# Editing an antibody Fv against a Rhizobium DUF982 domain-containing protein

Target, the DUF982 domain-containing protein: MGSVINVGFSLIWETPVVIHKGDFCTRAIDGPREALRYLQRDFGRRSGQLYWSAVYSCMMALRYRSAPELARKYFIIACGSARIDVD

Starting Fv, with heavy and light chains each numbered sequentially: VH: QVQLVQSGAEVKKPGASVKVSCKASGYSFTSAFFHWVRQAPGQGLEWMGTIDAGIGFKNYAQKFQGRVSMTRDTSTSTVYMELSSLRYEDTAVYYCARTDVTLSDDPDYISDATLEYWGQGTLVTVSS VL: QSVLTQPASVSGSPGQSITISCTGTSSDVGDFDYVSWYQQHPGKAPKLMIYEDSKRASGVSSRFSGSKSGNTASLTISGLQAEDEADYYCFSFADKKDGVFGGGTKLTVL

Predicted starting complex, target first:
């Protein structure tokens, strides 16, 4: 997956985060918008500072159109704290 | 090596505000969460809120929402807690505590419920 | 609104084992919420003993162990010693934004 940069919005991570659910199910999260959706809809652990910092960083990336890779790092750490297997 | 040094004791009147500082030494101020925890005389510990020093995000206990403000100054490695509209029951020792967070692509850690380092505490007395 | 309930006090004799419980108000004390335990001697700041339910903090004696089952976390102190006499608190982030301490347990060593 590659990044697309243009005059408008393009908030896609250089490398998607791949979530593994068992051996055969994967889900690719390719940017802060999809990460925010996952955090708010599909995430089991919706508490604690790591979770909320991940939500905040994704929201700020979307609001200010900046720092998507920082949001990626926060998202990965939140997944780890919730024992979600990611690449 | 990591130390949290808090500002000195304060005496305040009801209705005033107090601002307590907590200066962190050691590495990685921006890779840490800082917590504020208070303890009234003879009572247990009460979590007030947490600030992510890296991005400035704050998570306040519902009880203190509207009265507490947490900030940080990355240039001085200092976090602050301000409590407004003070009441007699706000008399307590106020602690800062620190959780170190590694921002990495490796997901094999970490709990944010880990208040590993504690300041010495700051007594705030609210009296007439 | 989450509450973590601890017994107000526990006691034991030197050399015995004791267990302090920490029970959530829901039927499931954070399937996803980590519990940590803190020791506090009079006049001093709390000290982290156990994190992530069962991991010992650096420098903490192997006499301290933690576990979690259902909606109850437990701190067990084996080989009780006089210096273990202190207040003990559990802590967890509830399934909302708030962090919550248990009410605290005074351990007396007889």
């Amino acid at each position: 997956m590659g990044s697309v940069i243009n005059v408008g919005f393009s908030l896609i991570w250089e490398t998607p985060v791949v979530i593994h659910k068992g051996d055969f199910c994967t889900r690719a999260i390719d940017g802060p918008r999809e990460a925010l959706r996952y955090l708010q809809r599909d995430f089991g652990r919706r508490s604690g500072q790591l979770y909320w910092s991940a939500v905040y960083s994704c929201m700020m990336a979307l609001r200010y159109r900046s720092a998507p890779e920082l949001a990626r790092k926060y998202f990965i750490i939140a997944c780890g704290s919730a024992r979600i297997d990611v690449d | 090596q990591v130390q949290l040094v808090q500002s000195g004791a304060e005496v305040k009147k009801p209705g005033a505000s107090v601002k307590v500082s907590c200066k962190a030494s050691g590495y990685s101020f921006t890779s840490a969460f800082f917590h504020w925890v208070r303890q009234a005389p003879g009572q247990g510990l009460e979590w007030m809120g947490t600030i992510d020093a890296g991005i400035g995000f704050k998570n306040y206990a519902q009880k203190f929402q509207g009265r507490v403000s947490m900030t940080r100054d990355t240039s001085t490695s200092t976090v602050y807690m301000e409590l407004s509209s003070l009441r007699y029951e706000d008399t307590a020792v106020y602690y800062c505590a620190r959780t170190d967070v590694t921002l990495s692509d490796d997901p094999d850690y970490i709990s944010d419920a880990t208040l590993e380092y504690w300041g010495q505490g700051t007594l705030v007395t609210v009296s007439s | 609104q989450s509450v973590l309930t601890q017994p107000a006090s526990v006691s034991g004799s030197p050399g015995q084992s004791i267990t302090i419980s920490c029970t959530g108000t829901s039927s499931d004390v954070g399937d996803f919420d980590y519990v940590s335990w803190y020791q506090q001697h009079p006049g001093k700041a709390p000290k982290l003993m156990i994190y992530e339910d069962s991991k010992r903090a650096s420098g903490v004696s192997s006499r301290f162990s933690g576990s979690k089952s259902g909606n109850t976390a437990s701190l067990t102190i084996s080989g009780l010693q006089a210096e273990d006499e202190a207040d003990y608190y559990c802590f967890s982030f509830a399934d909302k934004k708030d962090g919550v301490f248990g009410g605290g347990t005074k351990l007396t060593v007889l």

All structures and binding outcomes here are computed predictions, and none has been measured in an assay.

## Round 1: heavy D105P/D112V

Heavy D105P/D112V is predicted to destabilize the complex, and the variant cannot be placed reliably. Heavy D105 only grazes target I76, but heavy D112 forms a salt bridge with target R45, lies against G48, Q49 and L50, and hydrogen-bonds to the backbone of the last two. Valine cannot supply those polar bonds, a likely cost, though the proline may contribute.

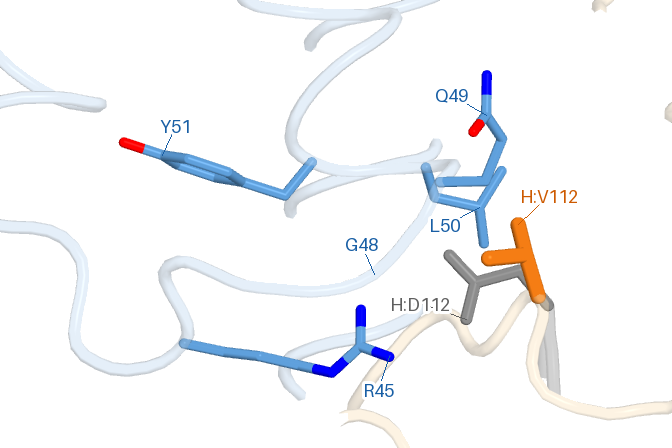
Heavy D112V laid onto the earlier pose near target R45, Q49 and L50, with the old side chain gray, the new one orange and the target blue. Here and below, any dashes link polar atoms that lie close in one sampled model; some don't hold up in repeat predictions, and the text doesn't count them.

## Round 2: heavy D52S/I55T

In silico, heavy D52S/I55T should sharply lower affinity, and no dependable pose emerges. In the starting design, heavy D52 hydrogen-bonds to target S53 and Y74, while heavy I55 nestles against S53, Y56 and Y74. Serine has less reach and threonine less nonpolar surface, so either could loosen the hold on this tyrosine-rich patch.

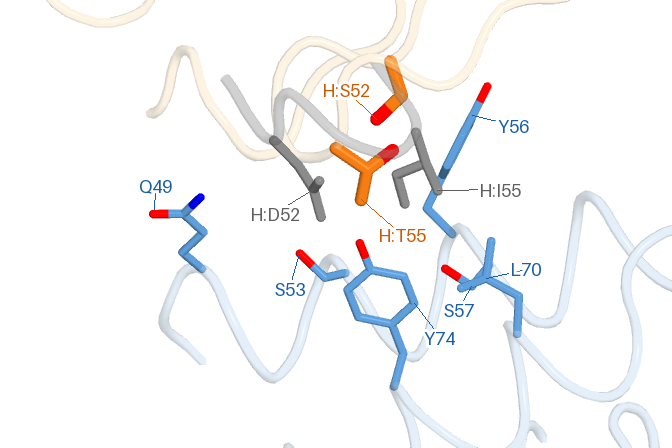
Heavy D52S/I55T near target S53, Y56 and Y74.

## Round 3: heavy T50S/N59S

Variant heavy T50S/N59S is modelled as a badly compromised binder, with an uncertain position on the target. Heavy T50 rests against target Q49, which heavy N59 just brushes. Shrinking both may leave Q49 unsupported, although such modest contacts hardly explain so large a loss.

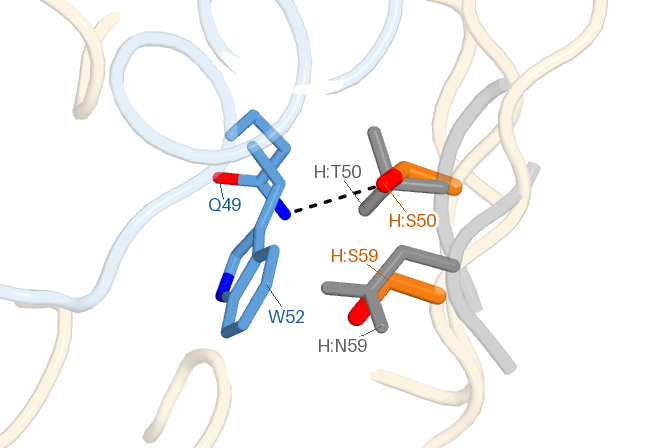
Heavy T50S/N59S near target Q49 and W52.

## Round 4: heavy D112A and light F32G

The model says heavy D112A with light F32G greatly weakens the interface, and it finds no convincing pose. Both original residues meet target R45, the aspartate by charge and the phenylalanine by packing. The pair probably leaves that arginine poorly held, and alanine also forfeits the hydrogen bonds to the target backbone.

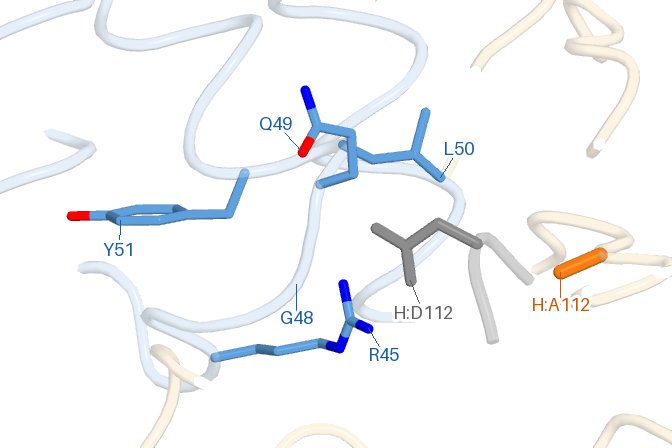
Heavy D112A laid onto the earlier pose near target R45, Q49 and L50.

## Round 5: heavy G54L

With heavy G54L, the Fv is expected to bind more tightly, and this becomes the working design. Glycine hardly reaches target Y74, whereas leucine settles against it. Covering an aromatic residue with a nonpolar side chain plausibly accounts for the gain, which comes even though heavy V101 loses contact with target L50.

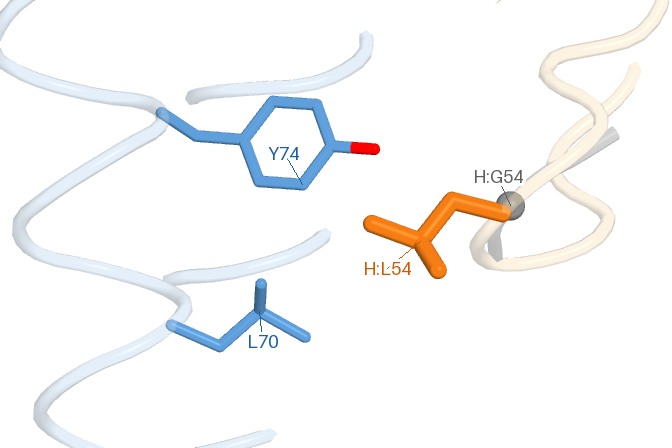
Heavy G54L near target L70 and Y74.

## Round 6: light D98A

Light D98A leaves the predicted stability of the complex about the same and is not kept. Neither aspartate nor alanine touches the target consistently, which may explain why the charge is dispensable. Elsewhere, heavy L54 picks up target L70 without evident benefit.

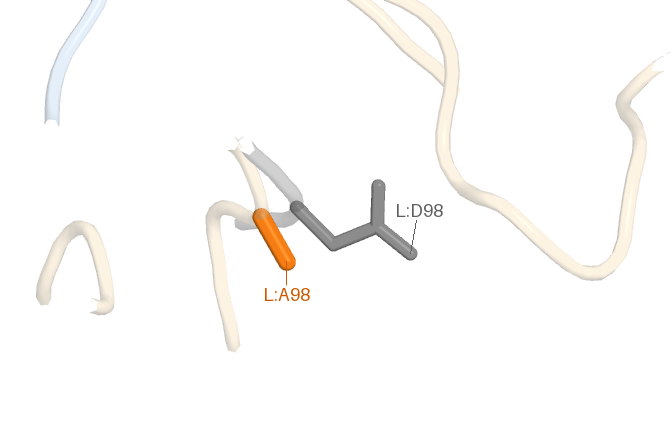
Light D98A, with no target residue close enough to be drawn.

## Round 7: heavy D112Y and light D33Q

Heavy D112Y with light D33Q should, by computation, lower affinity steeply, and the pose becomes unreliable. Both aspartates form salt bridges with target R45, and light D33 also hydrogen-bonds to target S47. The replacements remove both negative partners of the arginine, and tyrosine may crowd the loop. Valine, alanine and tyrosine at heavy 112 have now all fared poorly, though always alongside another edit.

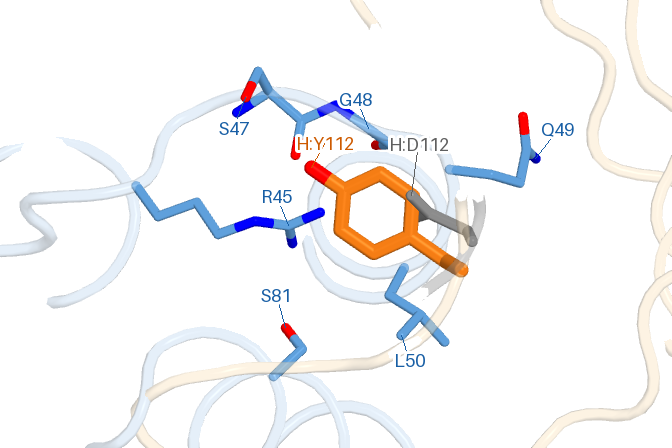
Heavy D112Y laid onto the earlier pose near target R45, G48, Q49 and L50.

## Round 8: heavy L103I/D106E

Heavy L103I/D106E behaves as an improved binder in the prediction, and both edits join the working design. Isoleucine keeps leucine's contacts with target K73, Y74 and I77. The longer glutamate skims target I76 and I77, where aspartate had no lasting contact, and heavy D105 now leans on target K73. The CDR-H3 loop may fit this helix better, but neither edit can be credited alone.

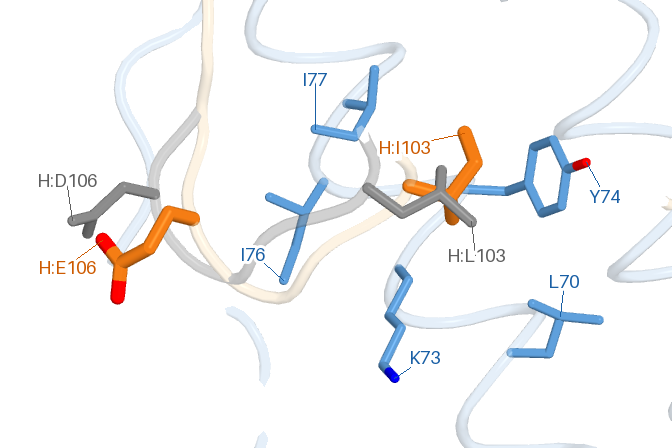
Heavy L103I/D106E near target K73, Y74, I76 and I77.

## Round 9: light F93Y/D98A

According to the model, light F93Y/D98A leaves the interface about as strong as before, so the working design stands. Tyrosine lies against target G48 just as phenylalanine does, and light 98 again makes no lasting contact. Either flat ring seems to suit a glycine, whose backbone has no side chain shielding it.

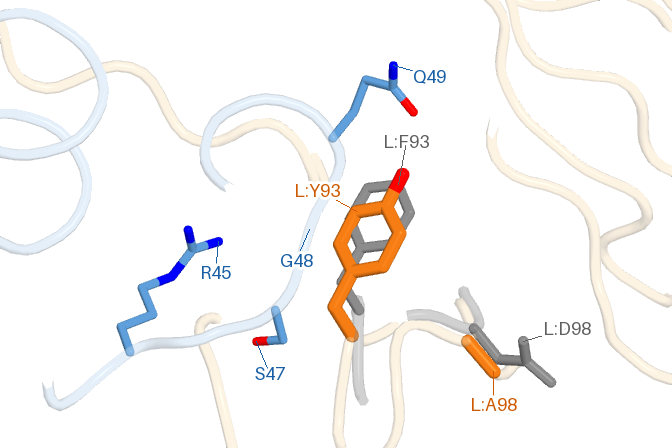
Light F93Y/D98A near target S47, G48 and Q49.

## Round 10: heavy L54S/P107L

Predicted binding is far looser with heavy L54S/P107L, and no trustworthy pose remains. Serine gives up the nonpolar bulk that heavy L54 sets against target Y74. Heavy P107 touches target I76 and V86, and although leucine is also nonpolar, it lacks the ring that restrains the backbone. Lost packing, a floppier loop or both could be responsible.

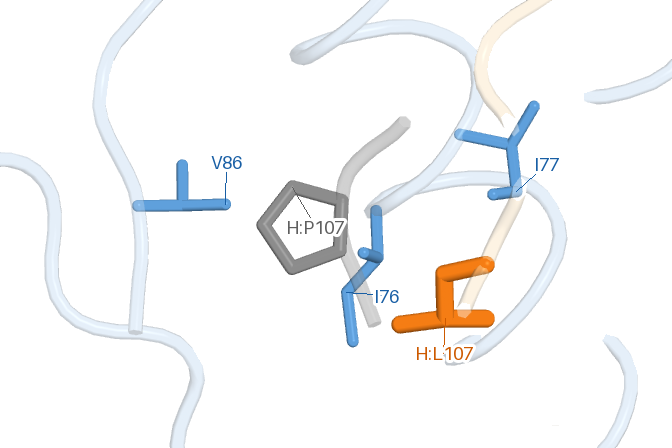
Heavy P107L laid onto the earlier pose near target I76, I77 and V86.

## Round 11: heavy T102D and light F93Y

Heavy T102D with light F93Y stabilizes the modelled complex, and both are carried forward. Their own contacts hardly change: heavy 102 still grazes target I77, and light 93 still covers target G48. However, heavy P107 trades target V86 for I77, and heavy I110 gains target G80 and S81, suggesting that CDR-H3 has resettled. Since light F93Y brought no gain in round 9, heavy T102D is the likelier cause, but it is never tested alone.

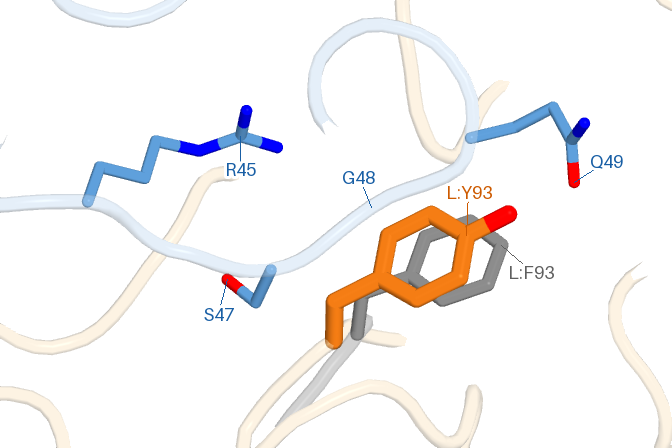
Light F93Y near target S47, G48 and Q49.

## Round 12: heavy L54F/I110S

In silico, heavy L54F/I110S should reduce affinity substantially. Phenylalanine meets target L70 in place of Y74, so extra bulk does not preserve leucine's contact. Serine only skims target L50 and S81, where isoleucine sat firmly against G80 and S81. Two nonpolar contacts are lost together, and either could matter.

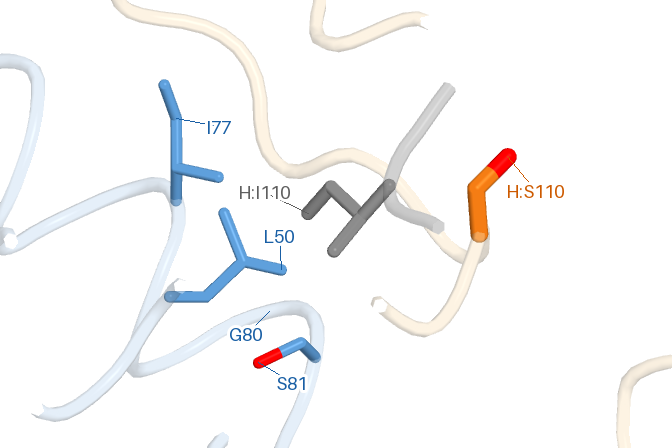
Heavy I110S near target L50, G80 and S81.

## Round 13: heavy S104V/D105N

Variant heavy S104V/D105N is predicted to be a poorer binder. Heavy 104 goes from brushing target K73 and I77 to making a backbone hydrogen bond with K73. In the working design, however, heavy D105 now forms a salt bridge with target R72 and lies against K73, and neutral asparagine keeps neither contact.

Heavy I103, P107 and I110 each lose a contact too, and light K68 approaches the like-charged target R83. Together these changes appear to outweigh the new bond and a contact gained between heavy Y109 and target G80.

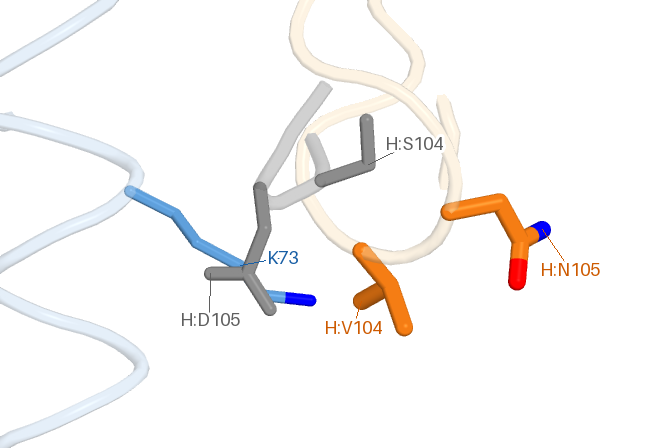
Heavy S104V/D105N near target K73, with the old binder laid onto the new pose.

## Round 14: heavy T50L/D105R

The model says heavy T50L/D105R severely weakens the interface, leaving the pose unresolved. Arginine puts a positive charge where aspartate faced target R72 and K73, which probably turns attraction into repulsion. Leucine may also fit poorly where the smaller threonine meets target Q49.

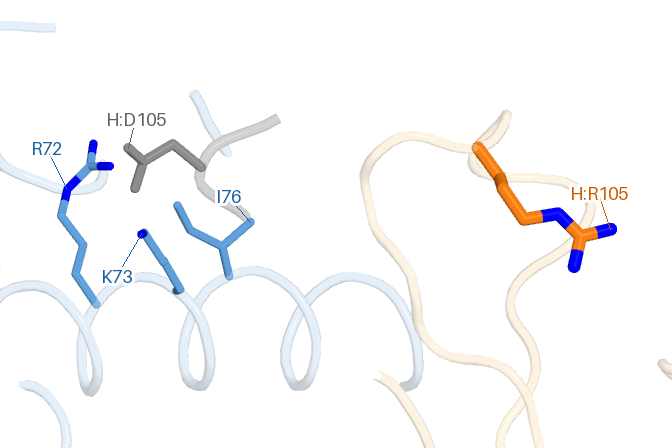
Heavy D105R laid onto the earlier pose near target R72, K73 and I76.

## Round 15: heavy S104P

With heavy S104P, the Fv is expected to bind much more loosely. Serine's light touch on target K73 and I77 disappears, and its neighbours suffer: heavy I103 loses K73, and heavy D105 loses both K73 and the R72 salt bridge. Proline restricts the backbone and removes its amide hydrogen, so it probably bends this stretch away from the helix.

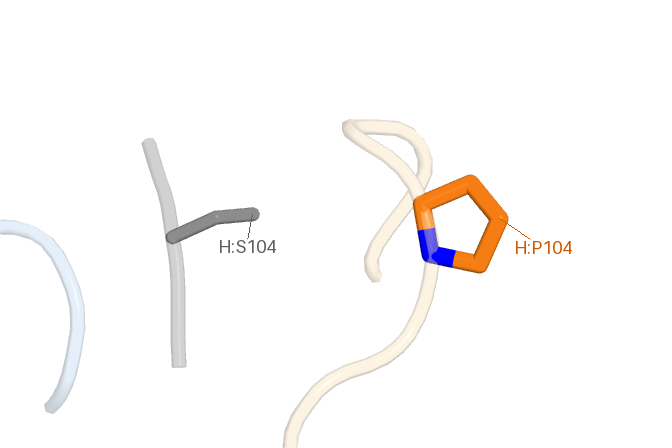
Heavy S104P with the old binder laid onto the new pose and no target residue close enough to be drawn.

## Round 16: heavy P107E

Heavy P107E destabilizes the computed complex. Proline sits against target I76 and I77, while glutamate finds no steady partner. Heavy D105 again loses target R72 and K73, and light K68 nears target R83. Heavy I110 lets go of target G80, and new contacts from heavy Y109 to I77 and G80 do not compensate. Proline likely supplies both nonpolar surface and loop shape here.

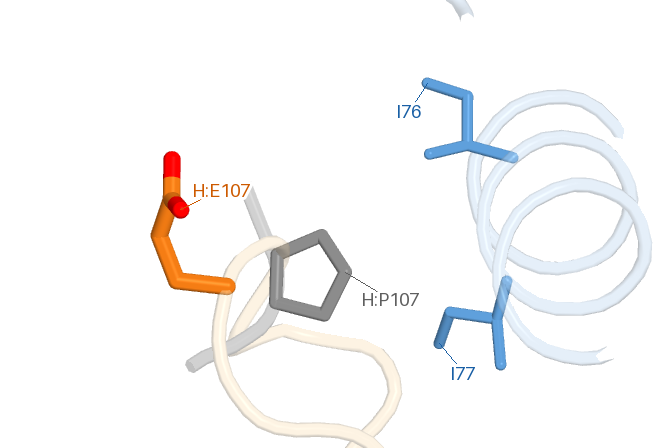
Heavy P107E near target I76 and I77.

## What this target wants from a binder

The best design comes from round 11 and carries heavy G54L/T102D/L103I/D106E and light F93Y. It is predicted to bind far better than the start, with a confidently modelled interface.

Final sequence: VH: QVQLVQSGAEVKKPGASVKVSCKASGYSFTSAFFHWVRQAPGQGLEWMGTIDALIGFKNYAQKFQGRVSMTRDTSTSTVYMELSSLRYEDTAVYYCARTDVDISDEPDYISDATLEYWGQGTLVTVSS VL: QSVLTQPASVSGSPGQSITISCTGTSSDVGDFDYVSWYQQHPGKAPKLMIYEDSKRASGVSSRFSGSKSGNTASLTISGLQAEDEADYYCFSYADKKDGVFGGGTKLTVL

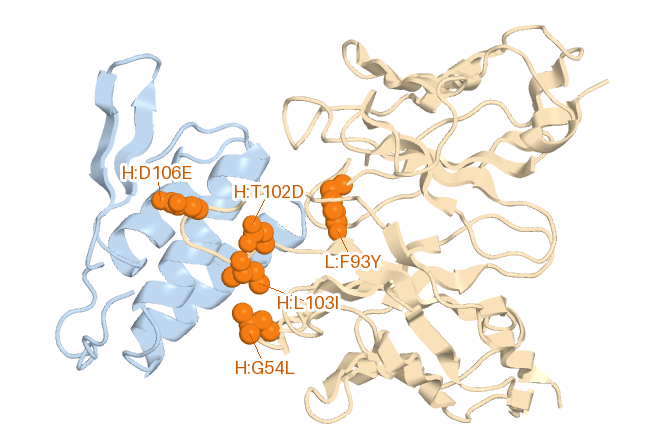
The final complex, with the target pale blue, the binder pale orange and the side chains that differ from the start as orange spheres.

The predictions favor acidic partners for the target's arginines: heavy D112 and light D33 at R45, heavy D105 at R72, and light D53, never edited, at R83. Heavy D112 and D52 also supply hydrogen bonds, to the target's Q49 and L50 backbone and to its S53 and Y74, respectively.

On the target's helices, they favor fitted nonpolar side chains: heavy L54, I55 and I103 around Y74, heavy P107 on I76 and I77, and heavy I110 on G80 and S81. The unedited heavy F33 and F57 cover target Q49 and L50, and W52 and Y56, respectively. Heavy 50 does best as threonine beside target Q49, light 93 accepts phenylalanine or tyrosine, and light 98 tolerates alanine.

They disfavor neutralizing or reversing the interface's acidic charges and trading its nonpolar side chains for small polar ones, though that evidence comes from paired edits. Single edits give the clearest advice: prefer leucine to glycine at heavy 54, avoid proline at heavy 104, and keep proline rather than glutamate at heavy 107.